Mutating an antibody Fv against a Nocardia alpha/beta hydrolase

The starting design is an antibody Fv that rests both its heavy and light chains on an alpha/beta hydrolase from Nocardia. All structures and binding effects described here are computed predictions rather than measurements.

Target sequence: MTDPATPRPHEPDLHLSIFFHGARLDFAACRTAALHFIQEWHAREHEPVTIVPGPTRGLARLPCERLYLEP

Starting design: VH: QVQLVQSGAEVKKPGASVKVSCKAFGYTFTHHAIHWVRQAPGQGLEWVGWILPYDGKTNYAQKFQGRVTMTRDTSISTAYMELSRLRSDDTAVYYCARFNNDLLGLDIWGQGTMVTVSS VL: DIQMTQSPSSVSASVGDRVTIACRASESIYNLLNWYQQRPGKAPQLLIYAASYLQSGVPSRFSGSGSGTDFTLTINSLQPEDFATYYCQQTASDPLTFGGGTKLEIK

Predicted structure:
């Protein structure tokens, strides 16, 4: 079952773990958005994003998730 | 206990269709996609596609577009795969498998259904 | 489509040996790589997910490593029940493609 807030209910959600300004931030995102986000994040020379296996229920959605559905 | 149980072996002639069933036990059928994977004798695993039982959405490998139809009946927790216009190179064991959203992998497999296509 | 290349296609080994099987993706799949074991005449079984995490019930002699495009499955101290065929599979993009398989045979 997918989170009803997902923009792609037929995609699995990924758990993204992001290190930013000394804090660990954890989000859920549908696979398409997650992978596009990682590409943009790494292009800005930030610390690498980690894809963490396990349940995504209870995680906040990636901010602006829908914007990452575009190439 | 979580399991997938498939229908029995089929022998078909070229040009016919086959419909394989996959009944789920021990988990919420609608919450996980069912993937179909086939394996020709002595060969590797080939991904056919998936169906999400919640709403019936499907995604098929391009090779099977137009020949495969995946459906489900949520009232009996059963997924189906129908392959039409069979030819001899469709001879294979057809597996159904549950996609586990937490692991991002196929964690439960049916026992397989042998489909033999011969003249 | 993401192509998955496994090597070797077969390997002969003895009980107690260490065996390493390679899998390479045609583009980065991050850690979204699974390994399956298929014993003769049986359905495949999930062995490792997310490149390096062991599925429940899998002995610790199995390990996975890698990220990006290059991945390995290692079996330390082979046991008789490990003689099987091993497949990698990527889950980064549909179609969820498998490697061609590596058959592990008793020497």
């Amino acid at each position: 079952m997918t989170d009803p807030a997902t923009p792609r209910p037929h995609e699995p959600d990924l758990h993204l773990s992001i290190f930013f300004h000394g804090a660990r931030l954890d989000f859920a995102a549908c696979r398409t958005a997650a992978l596009h986000f990682i590409q943009e994040w790494h292009a800005r020379e930030h610390e690498p994003v980690t894809i963490v296996p396990g349940p995504t229920r209870g995680l906040a959605r990636l901010p602006c998730e829908r914007l990452y559905l575009e190439p | 206990q979580v399991q997938l149980v498939q229908s029995g072996a089929e022998v078909k002639k070229p040009g016919a269709s086959v419909k394989v069933s996959c009944k789920a036990f021990g988990y919420t059928f609608t919450h996980h996609a069912i993937h179909w994977v086939r394996q020709a004798p002595g060969q590797g695993l080939e991904w056919v596609g998936w169906i999400l039982p919640y709403d019936g959405k499907t995604n098929y490998a391009q090779k099977f577009q137009g020949r495969v139809t995946m459906t489900r009946d949520t009232s009996i927790s059963t997924a189906y795969m129908e392959l039409s216009r069979l030819r001899s190179d469709d001879t294979a064991v057809y597996y159904c498998a549950r996609f586990n959203n937490d692991l991002l992998g196929l964690d439960i497999w049916g026992q397989g259904t042998m489909v033999t296509v011969s003249s | 489509d993401i192509q998955m290349t496994q090597s070797p296609s077969s390997v002969s080994a003895s009980v107690g040996d260490r065996v390493t099987i390679a899998c390479r993706a045609s583009e980065s799949i991050y850690n979204l790589l699974n390994w399956y074991q298929q014993r003769p005449g049986k359905a495949p079984q999930l062995l490792i997910y997310a490149a390096s995490y062991l599925q429940s019930g899998v002995p610790s002699r199995f390990s996975g490593s890698g990220s990006g495009t290059d991945f390995t499955l290692t079996i330390n101290s082979l046991q008789p029940e490990d003689f099987a065929t091993y497949y990698c599979q990527q889950t980064a993009s549909d179609p969820l493609t498998f490697g061609g398989g590596t058959k592990l045979e008793i020497k």

Numbering runs sequentially along each chain. The heavy chain covers target M1, H10, P12 and L14, and its CDR-H3 loop reaches target G54 and P55. Light Y30 lies against a hydrophobic patch of target L35, I38 and I51, while light Y49, A50 and Y53 gather around target P53. CDR-L3 meets target R31. Each mutant is compared with the baseline, the best design so far.

Q: Heavy K57 touches target H10, heavy F99 rests on target P12, and light D94 forms a salt bridge with target R31. What does heavy K57→N + heavy F99→E + light D94→W do?

A: It is predicted to diminish binding sharply, and no reliable bound arrangement emerges. Losing the salt bridge or placing a charge against proline could be responsible, but this mutant cannot separate the causes.

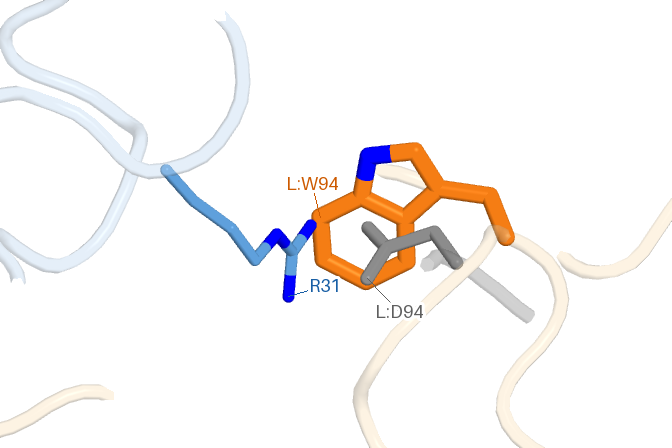
Light D94→W near target R31, overlaid on the baseline pose, with the old side chain gray, the new one orange and the target blue. Each close-up shows one of several predicted models, with close polar atoms joined by dashes; the text counts only contacts that most of the models share.

Q: Heavy L52 leans on target H10. How does the larger, aromatic heavy L52→F fare?

A: Predicted binding is about the same, so leucine stays. Phenylalanine also contacts target H10, suggesting that either hydrophobic side chain can serve.

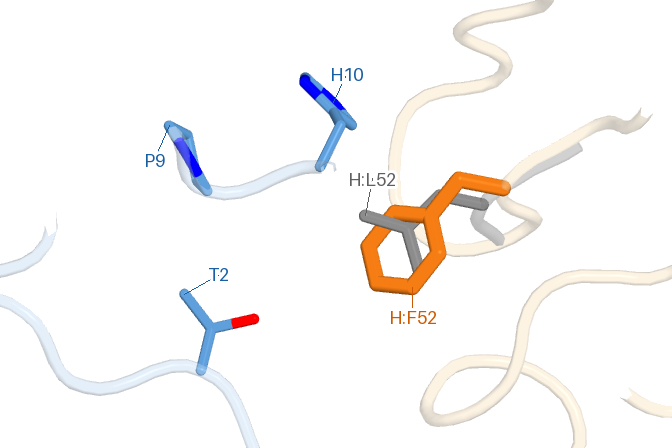
Heavy L52→F with target T2, P9 and H10.

Q: Heavy K57 lies alongside target H10. What follows from reversing its charge with heavy K57→E?

A: The mutation is computed to be roughly neutral and is not kept. Glutamate maintains the contact, so the sign of the charge seems to matter little.

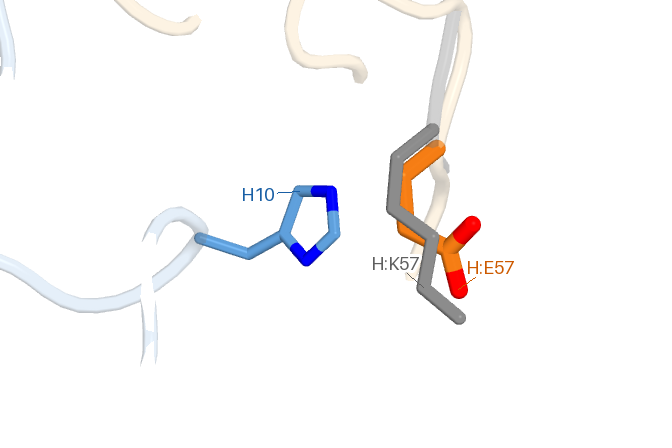
Heavy K57→E beside target H10.

Q: Light S93 only grazes target R31. What is the effect of light S93→P?

A: It is computed to be strongly unfavorable, leaving the Fv's placement uncertain. Proline restricts the backbone and may distort the loop whose neighboring residues hold target R31.

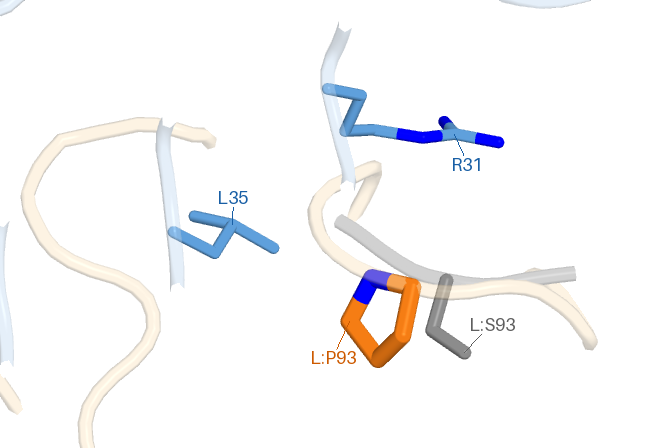
Light S93→P with target R31 and L35.

Q: Heavy F99 meets target P12, light Y53 meets target P53, and light S93 brushes target R31. What about heavy F99→Y + light Y53→L + light S93→G?

A: The combination is predicted to diminish binding and is dropped. Each position keeps its partner, so the contacts do not explain the loss. Removing an aromatic face or loosening CDR-L3 with glycine might contribute.

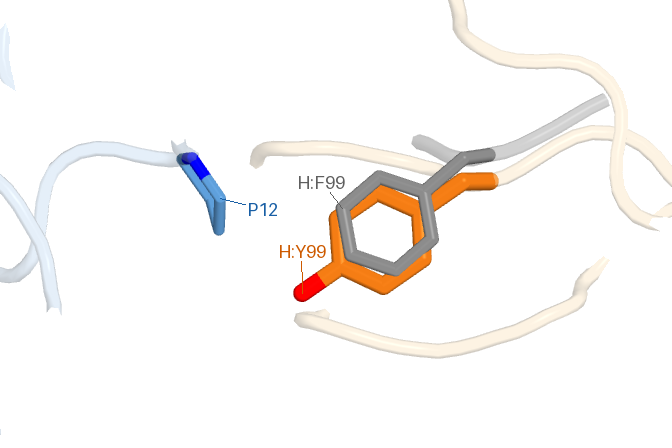
Heavy F99→Y beside target P12.

Q: Heavy L52 and K57 both touch target H10, and light N31 hydrogen-bonds to the backbone of target I51. How does heavy L52→V + heavy K57→N + light N31→R compare?

A: This mutant is computed to be highly unfavorable, and its contacts cannot be assigned reliably. Shorter side chains may cover target H10 less well, and arginine may disrupt the hydrogen bond, but no mutation is isolated here.

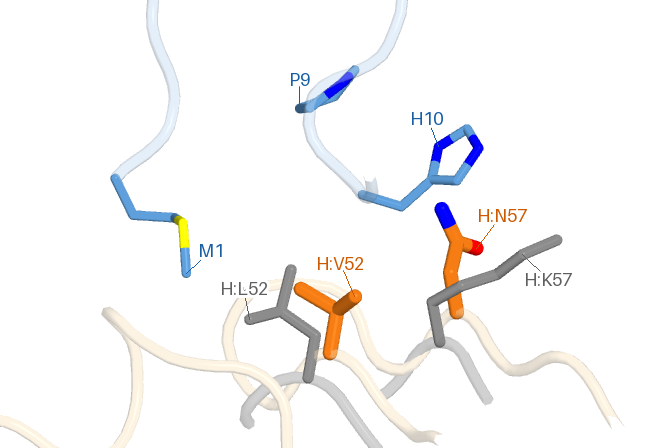
Heavy L52→V + heavy K57→N with target M1, P9 and H10.

Q: Heavy D102 sits against target G54 and P55, sharing a backbone-to-backbone hydrogen bond with that glycine. What happens with heavy D102→G?

A: The mutation is predicted to diminish binding greatly, with no well-defined complex. Glycine could make the same backbone bond in principle, so its flexibility or the loss of side-chain packing is the likelier cause.

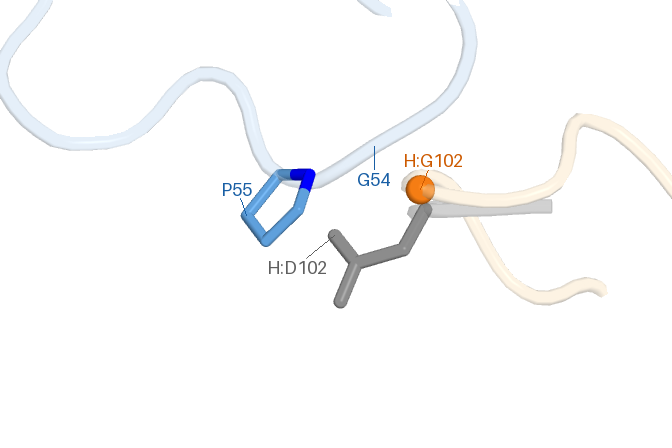
Heavy D102→G with target G54 and P55.

Q: Light D94 pairs its negative charge with target R31. What does light D94→Q do?

A: It is computed to be very unfavorable, and the Fv finds no dependable position. Glutamine can hydrogen-bond but cannot form a salt bridge. The charge therefore appears important, consistent with the earlier mutant carrying tryptophan here.

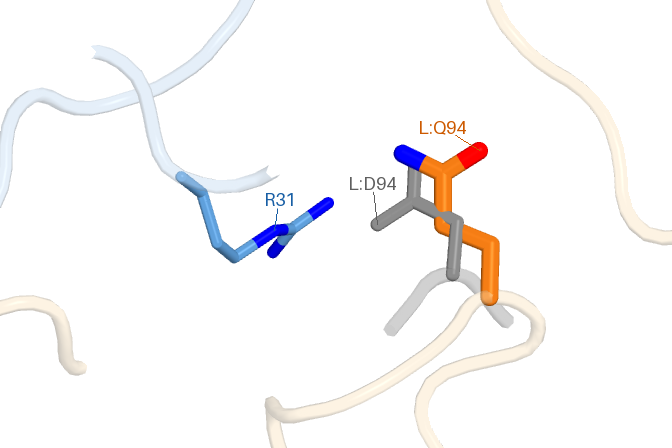
Light D94→Q near target R31, overlaid on the baseline pose.

Q: Light A92 hydrogen-bonds to target R31 through its backbone. How does light A92→M fare?

A: Methionine is predicted to diminish binding severely, yielding no trustworthy pose. Its longer side chain may crowd the interface or shift the backbone away from the arginine.

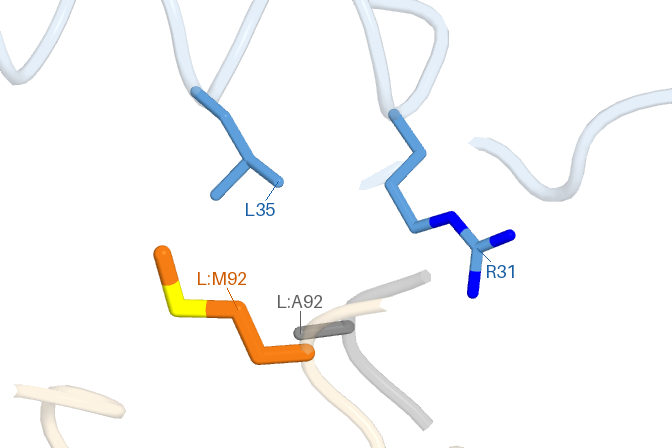
Light A92→M with target R31 and L35.

Q: Heavy N101 makes only glancing contact with target M1 and D13. What comes of heavy N101→S?

A: Computed binding is essentially unchanged, and asparagine stays. Serine skims target P12 and D13, while heavy Y54 replaces heavy H31 in packing against target M1. These small exchanges may cancel out.

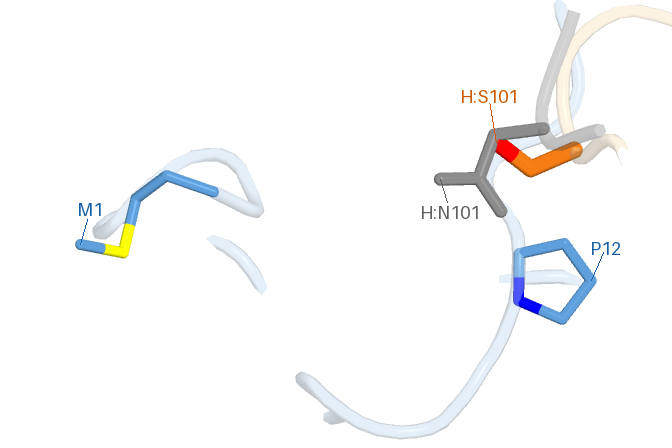
Heavy N101→S with target M1 and P12.

Q: Light N31 makes a hydrogen bond to the backbone of target I51. What is the result of light N31→Y?

A: It is computed to be strongly unfavorable, with the binding geometry unresolved. Tyrosine, like the earlier arginine, is probably too long to reproduce the compact amide's bond.

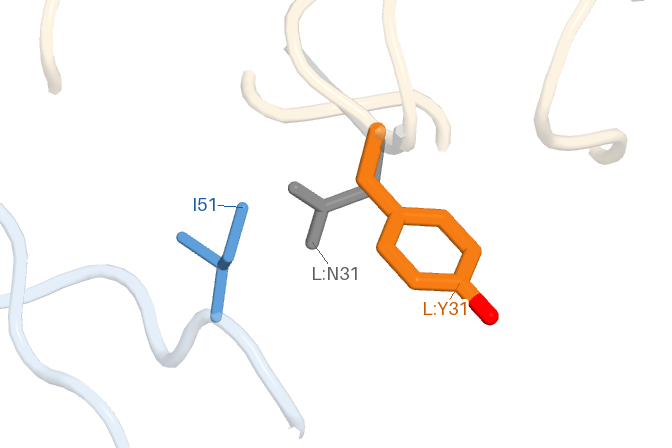
Light N31→Y near target I51, overlaid on the baseline pose.

Q: Heavy A33 has no consistent contact with the target. What does heavy A33→I do?

A: It is predicted to boost binding, and this mutant replaces the starting design as the baseline. Isoleucine reaches target H10, probably filling space that alanine leaves empty.

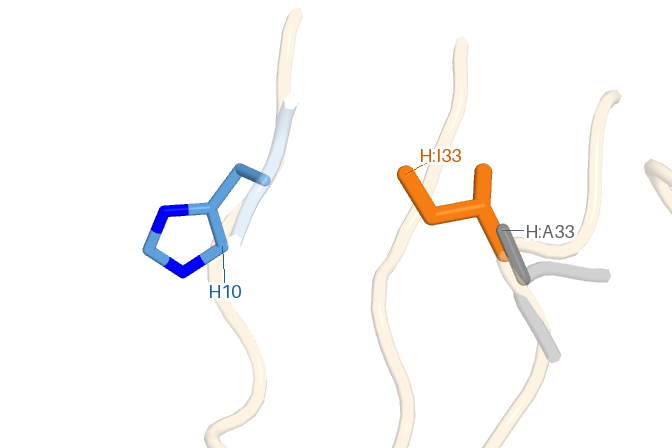
Heavy A33→I beside target H10.

Q: Heavy K57 still contacts target H10. How does heavy K57→L compare with the new baseline?

A: The mutation is computed to be unfavorable, so lysine remains. Leucine touches the same histidine, so the contacts offer no explanation. Given glutamate's neutral result on the earlier baseline, this position may prefer a long side chain with a polar tip.

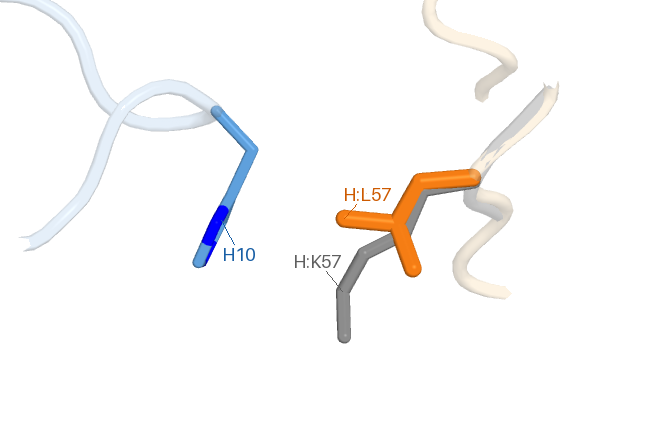
Heavy K57→L beside target H10.

Q: Light T91 uses its backbone to hydrogen-bond with target R31. What follows from light T91→I?

A: It is computed to be favorable and joins the baseline. The bond to target R31 persists, and the contact changes lie elsewhere. Light L32 now reaches target L14, heavy H31 gains a backbone hydrogen bond with target M1, and heavy L104 leaves target P12. Isoleucine may act indirectly by adjusting how the loops pack together.

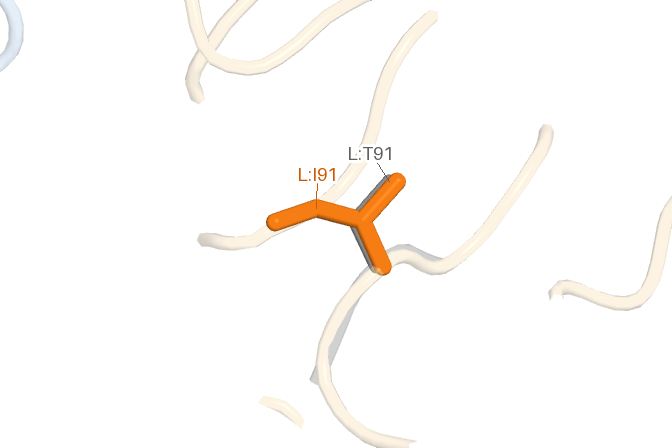
Close-up of light T91→I.

Q: In this baseline, heavy Y54 rests on target M1, and light S93 grazes target R31. Heavy D102 contacts target G54 and P55 and forms a salt bridge with target R57. What does heavy Y54→K + heavy D102→N + light S93→Q do?

A: Together they are predicted to boost binding, and all are carried forward. Heavy K54 has no lasting target contact, and light Q93 still only skims target R31. Heavy N102 keeps the backbone bond and packing but loses the salt bridge, while heavy H31 loses its hydrogen bond to target M1. These contacts do not explain the gain, and no single mutation can take the credit.

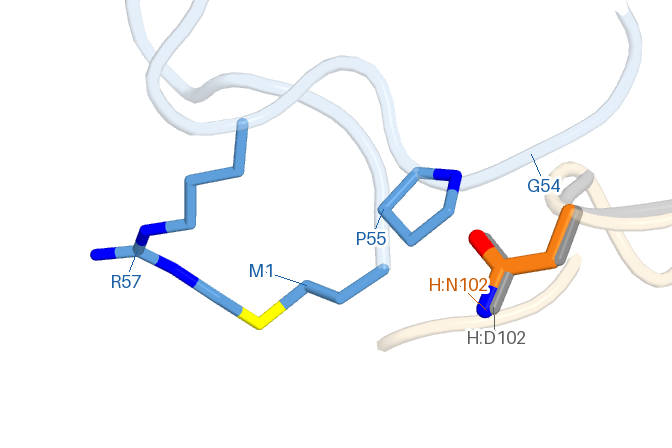
Heavy D102→N with target M1, G54, P55 and R57.

The best design overall carries heavy A33→I + heavy Y54→K + heavy D102→N + light T91→I + light S93→Q. This set is predicted to boost binding greatly over the start, with a well-defined modelled interface.

Final design: VH: QVQLVQSGAEVKKPGASVKVSCKAFGYTFTHHIIHWVRQAPGQGLEWVGWILPKDGKTNYAQKFQGRVTMTRDTSISTAYMELSRLRSDDTAVYYCARFNNNLLGLDIWGQGTMVTVSS VL: DIQMTQSPSSVSASVGDRVTIACRASESIYNLLNWYQQRPGKAPQLLIYAASYLQSGVPSRFSGSGSGTDFTLTINSLQPEDFATYYCQQIAQDPLTFGGGTKLEIK

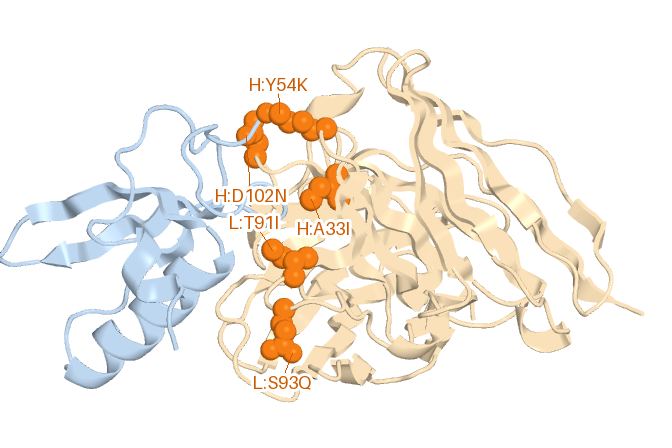
The whole final complex, with the target pale blue, the binder pale orange and the side chains that differ from the start as orange spheres.

On the heavy chain, the predictions favor hydrophobic packing around target H10, supplied by I33, W50 and leucine or phenylalanine at 52. Heavy 57 accepts lysine or glutamate, while leucine does less well. Heavy F99 and L104 cover target P12 and L14. Heavy 102 holds target G54 and P55 with either aspartate or asparagine, so its charge appears dispensable.

On the light chain, the predictions favor an acidic residue at 94 for target R31, alongside isoleucine at 91 and a small residue at 92, whose backbones bond to the same arginine. They also favor the compact amide of light N31 against target I51. Light Y30 and L32 cover the hydrophobic patch, and light Y49, A50 and Y53 flank target P53. The changes they argue most strongly against are removing the charge at light 94, adding bulk at light 31 or 92, and placing proline at light 93 or glycine at heavy 102.